# Refining a minibinder against 1,4-dihydroxy-2-naphthoyl-CoA hydrolase

The starting design is a 78-residue minibinder that lays its first strand alongside a strand of the target, 1,4-dihydroxy-2-naphthoyl-CoA hydrolase from an unclassified Spirochaetota bacterium. All structures and effects here come from comparing computed models, not from measurement.

Target: MPRIKLTEKETYRFKHEHIVKISNLNQAGHVGNAQMADLIHDGRITLLKSLGLNELNLGDGKTGIIMGDLVINFKSEIFYDDKILIESDIAEIEENSIRFCHRISKNGKTAAVAETGFVAFDYSQRKIAKIPEIFLQKLSQYNS

Starting design: RDFPDGSFVLFNVPALRSAGASDEFMKKRLKRLLRRIEGIDPKDIEDLEFDFDDDRNIAVARFRTASGEDYRLVFRIQ

Computed backbone of the complex, before any changes:
């Protein structure tokens, strides 16, 4: 797969730290693709929770998100017991979709950059939906 | 220590189809990713076509650059 160049932002509004455990490693002894997806998921949850939201409810009680794509640019390996900083933000919002962006770093150096693309979904009607206006309001009013 | 060139990409076709996404909706999403391939100017991409092969769990993008190079890119669906 040729390189898809992900943008690394200067700042990310949402952050948390994590100490890498055995469950975060692939058979080769480092954080692989599947394990990175789980760590990124935690970052997305941290972001949504900071807004009083979750993946099933973007503020209107019925619209959530479904992952459409995941892109990871690995820059260095992450191993057992590494202390990592997981930073998250919104890269882009369109009528029916949100794109999250993430930076995973250790010792002040970027180890990976990732983006996750999501589609808004109305769980009541079970169809693709618009991003709720209340979500946009909560995001614009967030003070980190 | 750097990783090899390239990106890890997963495209979640089953979930999108279950949600009612058309092939055209999914092609639009892939097209946005293709415009970010390092070393290819998005303005030079011509004749872009997508094919989703559910039997092989792949998506295939085909395009030509303005300089006349043909590309066939395969995305795994996992």
């Amino acid at each position: 797969m040729p390189r898809i160049k992900l943008t690394e932002k200067e700042t990310y509004r949402f952050k948390h730290e994590h100490i890498v455990k055995i469950s975060n490693l692939n058979q080769a002894g480092h954080v692989g693709n599947a394990q990175m997806a789980d760590l990124i998921h935690d970052g997305r949850i941290t972001l949504l929770k900071s807004l009083g939201l979750n993946e099933l409810n973007l503020g209107d009680g019925k619209t959530g998100i479904i992952m459409g794509d995941l892109v990871i640019n690995f820059k260095s390996e992450i191993f057992y017991d590494d202390k990592i900083l997981i930073e998250s933000d919104i890269a882009e919002i369109e009528e029916n979709s949100i794109r999250f962006c993430h930076r995973i770093s250790k010792n002040g150096k970027t180890a990976a950059v990732a983006e996750t693309g999501f589609v808004a979904f109305d769980y009541s009607q079970r169809k693709i939906a618009k991003i709720p206006e209340i979500f946009l309001q909560k995001l614009s009013q967030y003070n980190s | 220590r750097d990783f090899p060139d390239g990106s890890f990409v997963l495209f979640n076709v089953p979930a999108l189809r279950s949600a009612g996404a058309s092939d055209e909706f999914m092609k639009k999403r892939l097209k946005r990713l293709l415009r970010r391939i390092e070393g290819i100017d998005p303005k030079d991409i011509e004749d872009l076509e997508f094919d989703f092969d559910d039997d092989r769990n792949i998506a295939v993008a085909r395009f030509r650059t303005a300089s006349g190079e043909d590309y066939r890119l395969v995305f795994r669906i996992q």

Binder F8, L10 and N12 make backbone hydrogen bonds to target I72, L70 and G68. Binder L16, A19 and F25 cover a hydrophobic patch formed by target V119, F121 and I128. The binder's second helix offers arginines to acidic target residues and ends beside the target's N-terminal loop.

Each trial modifies the incumbent, the best design so far, and is compared with it. Replacements are always in the binder.

## Trial 1

The replacements are F to Y at position 3 and R to I at position 36. Loop residue F3 rests on target F74, while R36, in the second helix, forms a salt bridge with target E115 near the like-charged R99.

Predicted affinity falls. Y3 finds no stable partner, and I36 lies against target R99. Losing the salt bridge may outweigh any relief from repulsion.

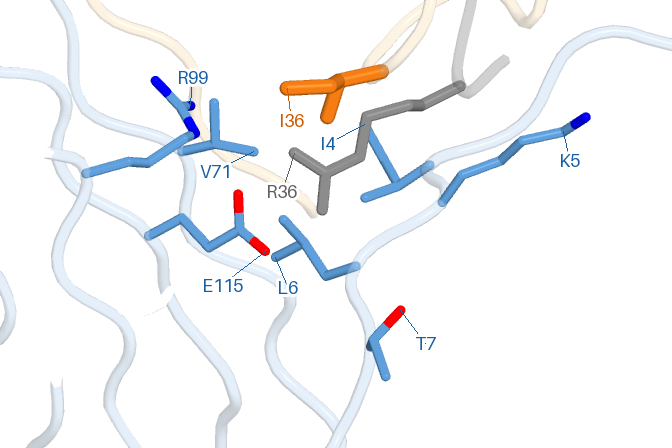
R to I at position 36 near target R99 and E115, with the old side chain gray, the new one orange and target residues blue. The close-ups each come from a single predicted structure, whose polar contacts are dashed; the text goes by what most predictions agree on, which may be fewer bonds.

## Trial 2

Next come F to K at position 8 and V to Y at position 74. F8 nestles against target N33, L70 and I72; V74, on the fourth strand, grazes target M1.

The pair is computed to be unfavorable. K8 keeps the backbone bond and the contact with N33, and Y74 has no lasting contact. Lysine probably covers the hydrophobic L70 and I72 less well than a ring.

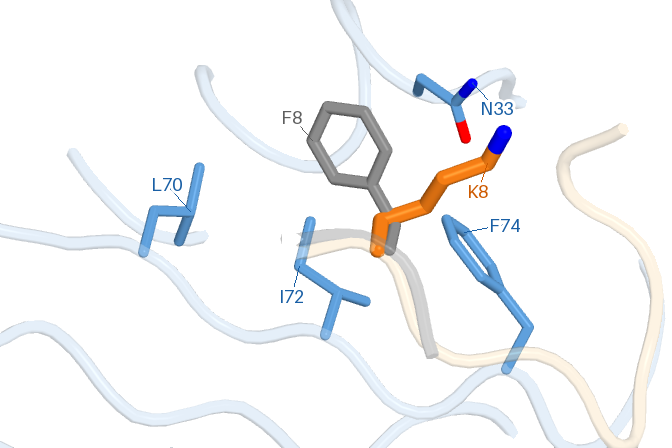
F to K at position 8, beside target N33, L70 and I72.

## Trial 3

This trial combines R to S at position 1 with I to N at position 37. R1 has no steady partner, and I37, near the second helix's end, touches target P2.

Predicted affinity falls. S1 stays free, N37 shifts to target I4, and binder R36 and E38 lose their backbone bonds to target K5 and R3. A polar residue may seat this stretch poorly.

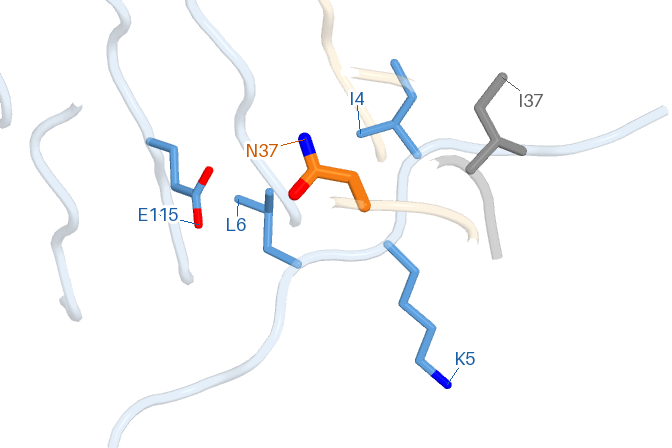
I to N at position 37 near target I4 and K5, with the old binder overlaid on the new pose.

## Trial 4

The second helix receives L to Q at position 33 and R to A at position 36. L33 leans on target D69, and R36 pairs with target E115.

The result is computed to be strongly unfavorable. Q33 hydrogen-bonds to D69, while A36 retains only its backbone bond to target K5. The new bond apparently cannot offset the lost salt bridge and hydrophobic bulk.

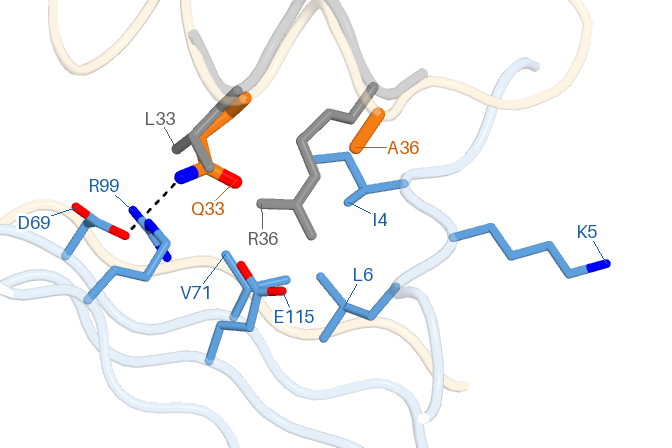
L to Q at position 33 and R to A at position 36, with target D69, R99 and E115.

## Trial 5

Here G to N at position 6 accompanies I to N at position 37. Loop residue G6 brushes target R3 and N73; I37 meets target P2.

Predicted affinity falls sharply. N6 hydrogen-bonds to R3 and to the backbone of target F74, but N37 moves to target I4 and both neighboring backbone bonds vanish again. That disruption is a plausible cause, though the contacts do not explain the steeper fall.

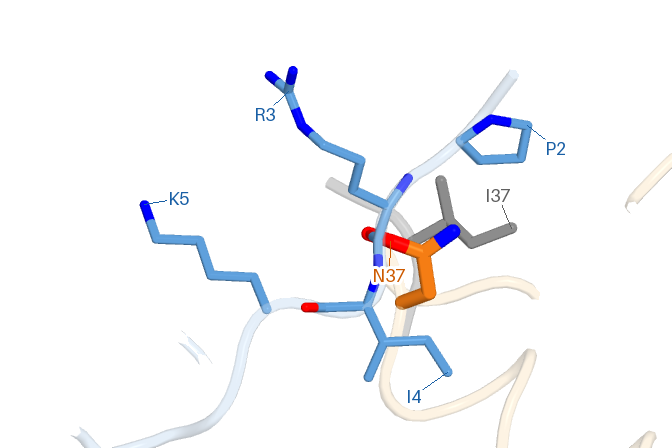
I to N at position 37, beside target P2 through K5.

## Trial 6

The replacements are A to G at position 19 and F to Y at position 25. A19, in the first helix, touches target F121; F25, in the second, covers target V119 and I128.

They are computed to be unfavorable. G19 gains a backbone bond to I128 but loses F121, and Y25 only skims its partners. This patch seems to prefer close nonpolar contact.

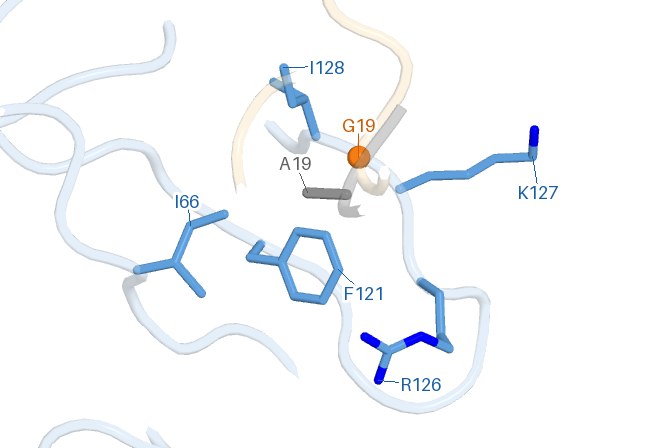
A to G at position 19, near target F121 and I128.

## Trial 7

F to T at position 8 is paired with I to W at position 37. F8 sits against target N33, L70 and I72, and I37 against target P2.

Predicted affinity falls. T8 hydrogen-bonds to N33 but gives up the hydrophobic contacts, while W37 spreads across target P2, R3 and I4. As in trial 2, losing the ring is a likely cost.

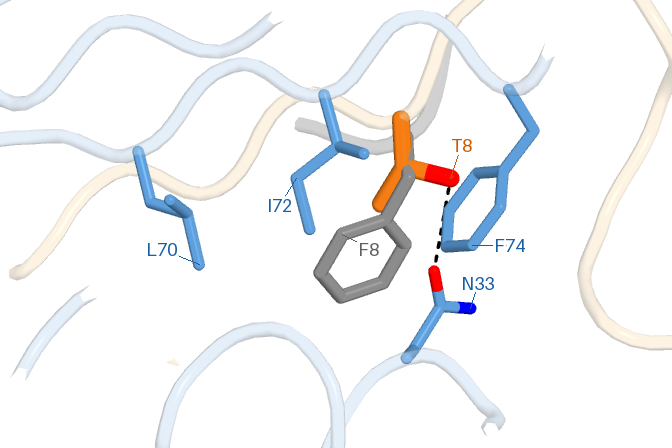
F to T at position 8, with target N33, L70 and I72.

## Trial 8

This trial makes F to D at position 3 and S to W at position 7. F3 contacts target F74, and S7, on the first strand, hydrogen-bonds to target N73.

Predicted affinity is essentially unchanged, so the incumbent stays. D3 has no steady contact, and W7 lies on target R3 and I4. Either the old contacts matter little or the new ones compensate.

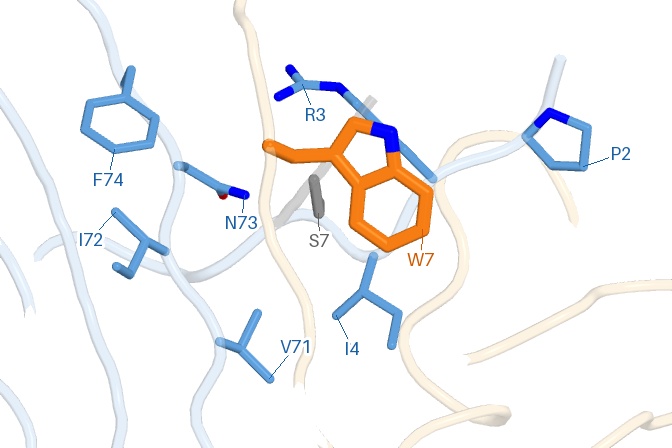
S to W at position 7, near target R3, I4 and N73.

## Trial 9

L to V at position 10 joins I to N at position 37. L10 makes a backbone bond to target L70, and I37 rests on target P2.

The combination is computed to be strongly unfavorable. V10 preserves its bond, while N37 moves to target I4 and L6. The two neighboring backbone bonds disappear, as does binder L33's contact with target D69, again suggesting that asparagine unsettles the helix end.

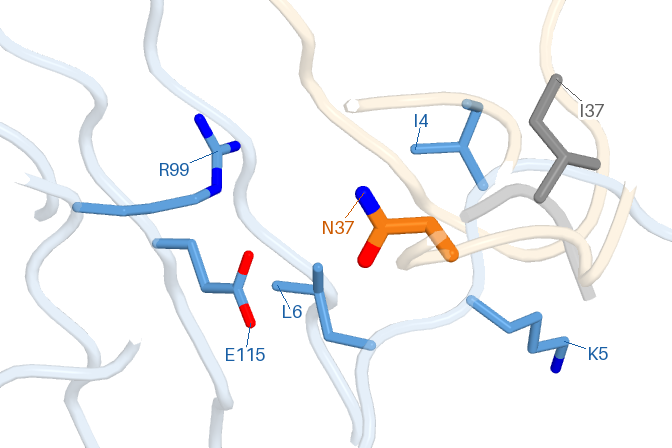
I to N at position 37 near target I4 and L6, with the old binder overlaid on the new pose.

## Trial 10

The replacements are S to T at position 7 and I to H at position 37. S7 bonds to target N73, and I37 touches target P2.

Predicted affinity falls. T7 keeps the hydrogen bond, but H37 shifts to target I4 and the same two backbone bonds break. Histidine appears to share asparagine's drawback.

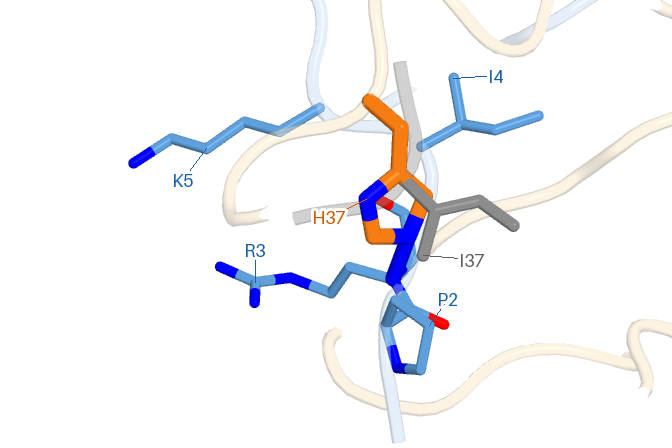
I to H at position 37, beside target P2 through K5.

## Trial 11

Now come R to S at position 29 and R to L at position 36. These second-helix arginines form salt bridges with target D69 and E115, respectively, and R29 also touches target V119.

The change is computed to be unfavorable. S29 loses its contacts, and L36 turns to target L6 and V71. Hydrophobic contact seems a poor substitute for the charge pairing.

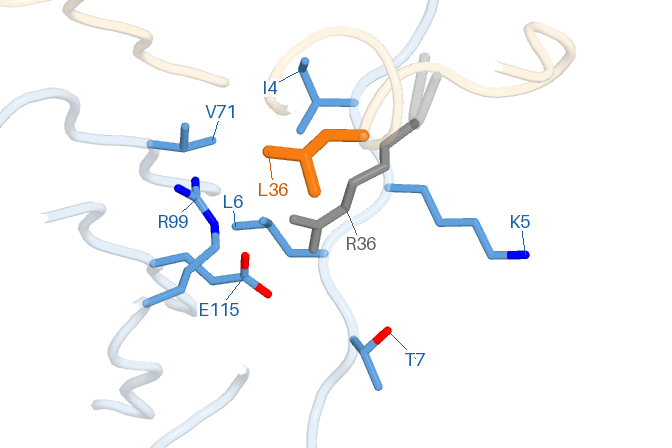
R to L at position 36, with target L6, V71 and E115.

## Trial 12

R to S at position 1 is combined with G to N at position 6. R1 has no regular partner, and G6 lightly touches target R3 and N73.

The pair is computed to be neutral and is not kept. S1 remains free, and N6 adds a backbone bond to target F74. Their tolerance here points to N37 as the liability in trials 3 and 5.

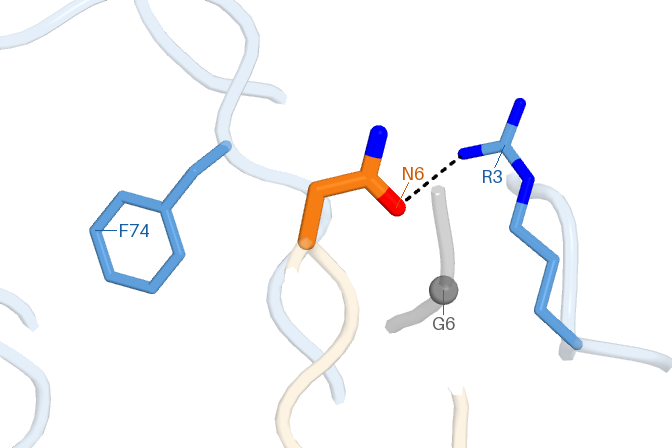
G to N at position 6 near target R3 and F74, with the old binder overlaid on the new pose.

## Trial 13

G to N at position 6 returns with E to I at position 38. G6 grazes target R3 and N73. E38, ending the second helix, holds R3 through a salt bridge and a backbone bond, and touches target K5.

Predicted affinity rises, and both replacements enter the incumbent. N6 bonds to the backbone of target F74, I38 settles on target P2, and binder R35 gains a salt bridge with target E92. Given trial 12, the new hydrophobic contact may be what helps, although I38 is never tested alone. Binder R36 and residue 38 lose their backbone bonds here too, so that loss cannot by itself explain the position 37 results.

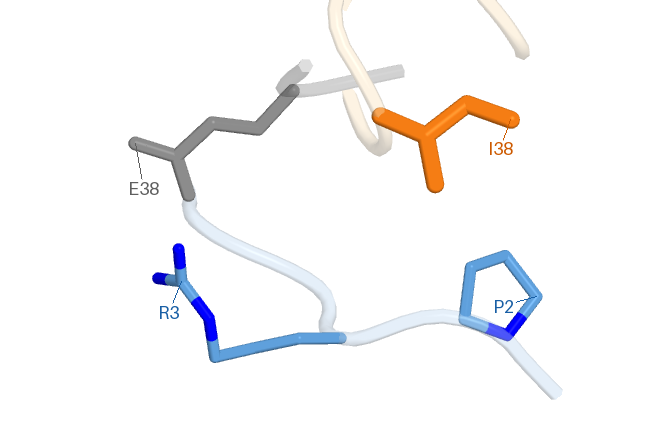
E to I at position 38 near target P2 and R3, with the old binder overlaid on the new pose.

## Trial 14

The replacements are F to L at position 3 and R to Q at position 29. In the new incumbent, F3 touches target H30, F74 and E77, while R29 pairs with target D69 and lies on V119.

Predicted affinity holds about level, and neither is kept. L3 meets target S76, and Q29 just reaches target S97 and V119. The D69 salt bridge appears dispensable, which casts suspicion on position 36 in trial 11.

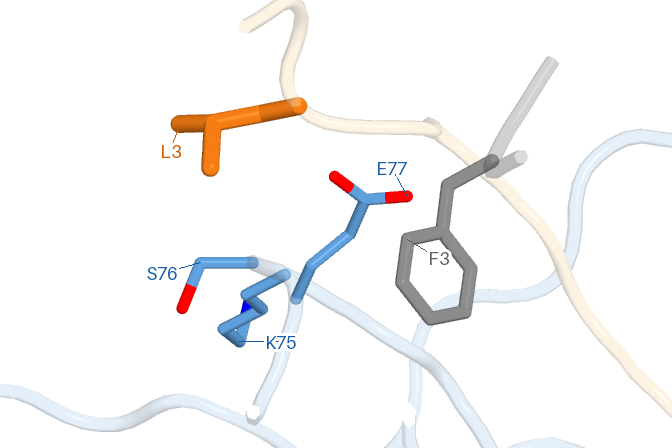
F to L at position 3 near target S76 and E77, with the old binder overlaid on the new pose.

## Trial 15

This trial makes R to N at position 32 and R to Y at position 36. In the second helix, R32 forms salt bridges with target E92 and E94, and R36 with target E92 and E115.

Predicted affinity falls steeply. N32 hardly reaches E94, and Y36 lies against target L6, R99 and E115. Removing both positive charges probably leaves this acidic cluster poorly matched.

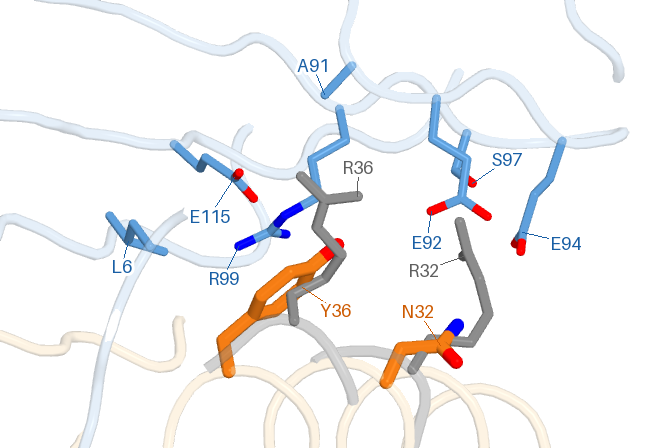
R to N at position 32 and R to Y at position 36, facing target E92, E94 and E115.

## Trial 16

Next are S to P at position 7 and A to P at position 19. S7 touches target I4 and bonds to N73; A19 rests on target F121.

The pair is computed to be strongly unfavorable. P7 keeps only I4, and P19 skims target R126 through I128. Binder N6 loses its bond to target F74, and binder L16 leaves target G68 and V119. Proline, rigid and lacking an amide hydrogen, may distort the strand, the helix or both.

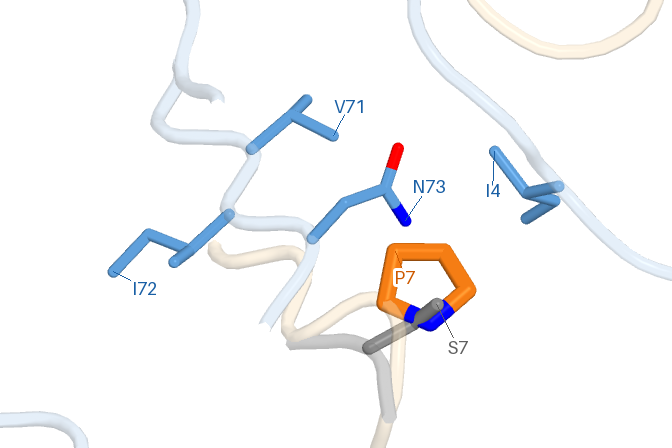
S to P at position 7, near target I4 and N73.

## Trial 17

R to H at position 1 accompanies R to N at position 36. R1 has no steady contact, whereas R36 bridges target E92 and E115.

Predicted affinity falls. H1 is equally unengaged, and N36 makes only glancing contacts. Asparagine likely lacks the reach and charge to hold the glutamates.

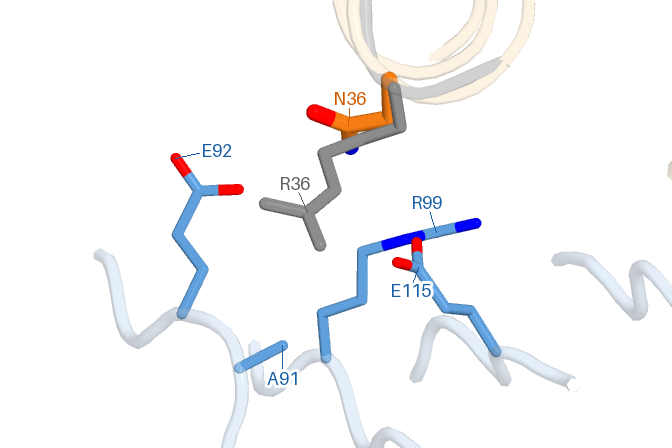
R to N at position 36, with target E92, R99 and E115.

## Trial 18

The replacements are V to R at position 9 and I to M at position 38. V9, on the first strand, touches target I4 and V71; I38 lies on target P2.

The pair is computed to be favorable, and both are kept. R9 retains I4, and M38 spans P2 and I4. Binder I37 gains target L6 and binder L73 gains target I4, while binder S7 loses its bond to target N73. Closer hydrophobic contact around the target's N-terminal loop may explain the gain, though the two replacements cannot be separated.

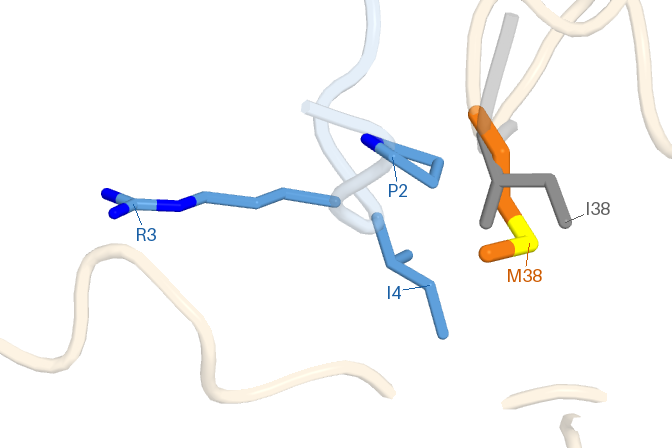
I to M at position 38, beside target P2, R3 and I4.

## What this target wants from a binder

The best design comes from trial 18 and carries N6, R9 and M38. Its interface is modelled with confidence, and its predicted affinity is far above that of the start.

Final design: RDFPDNSFRLFNVPALRSAGASDEFMKKRLKRLLRRIMGIDPKDIEDLEFDFDDDRNIAVARFRTASGEDYRLVFRIQ

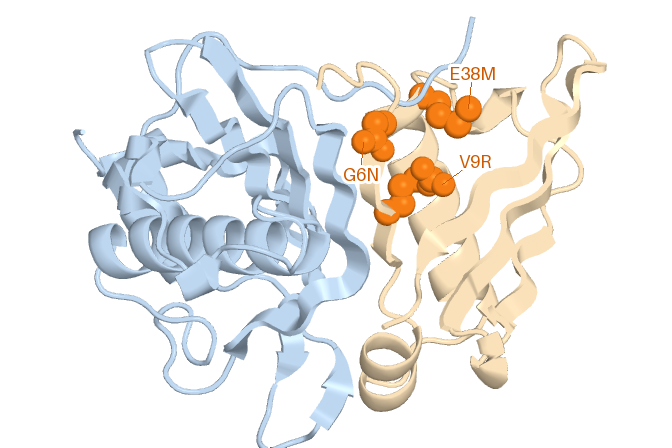
The final complex, with the target pale blue, the binder pale orange and side chains that differ from the start as orange spheres.

The predictions favor a binder strand paired with target G68 through F74, with phenylalanine at position 8 covering target L70 and I72. They favor nonpolar L16, A19 and F25 on the patch around target V119, and arginine at position 36, probably also 32, facing the target's glutamates. Against the target's N-terminal loop, they favor isoleucine at position 37 and a hydrophobic side chain such as methionine at 38.

Binder positions 1, 3 and 29 look more tolerant. Because replacements come in pairs, individual effects remain inferences, but the predictions argue against polar residues at positions 8 and 37, neutral residues at 36, and proline in the contacting strand or first helix.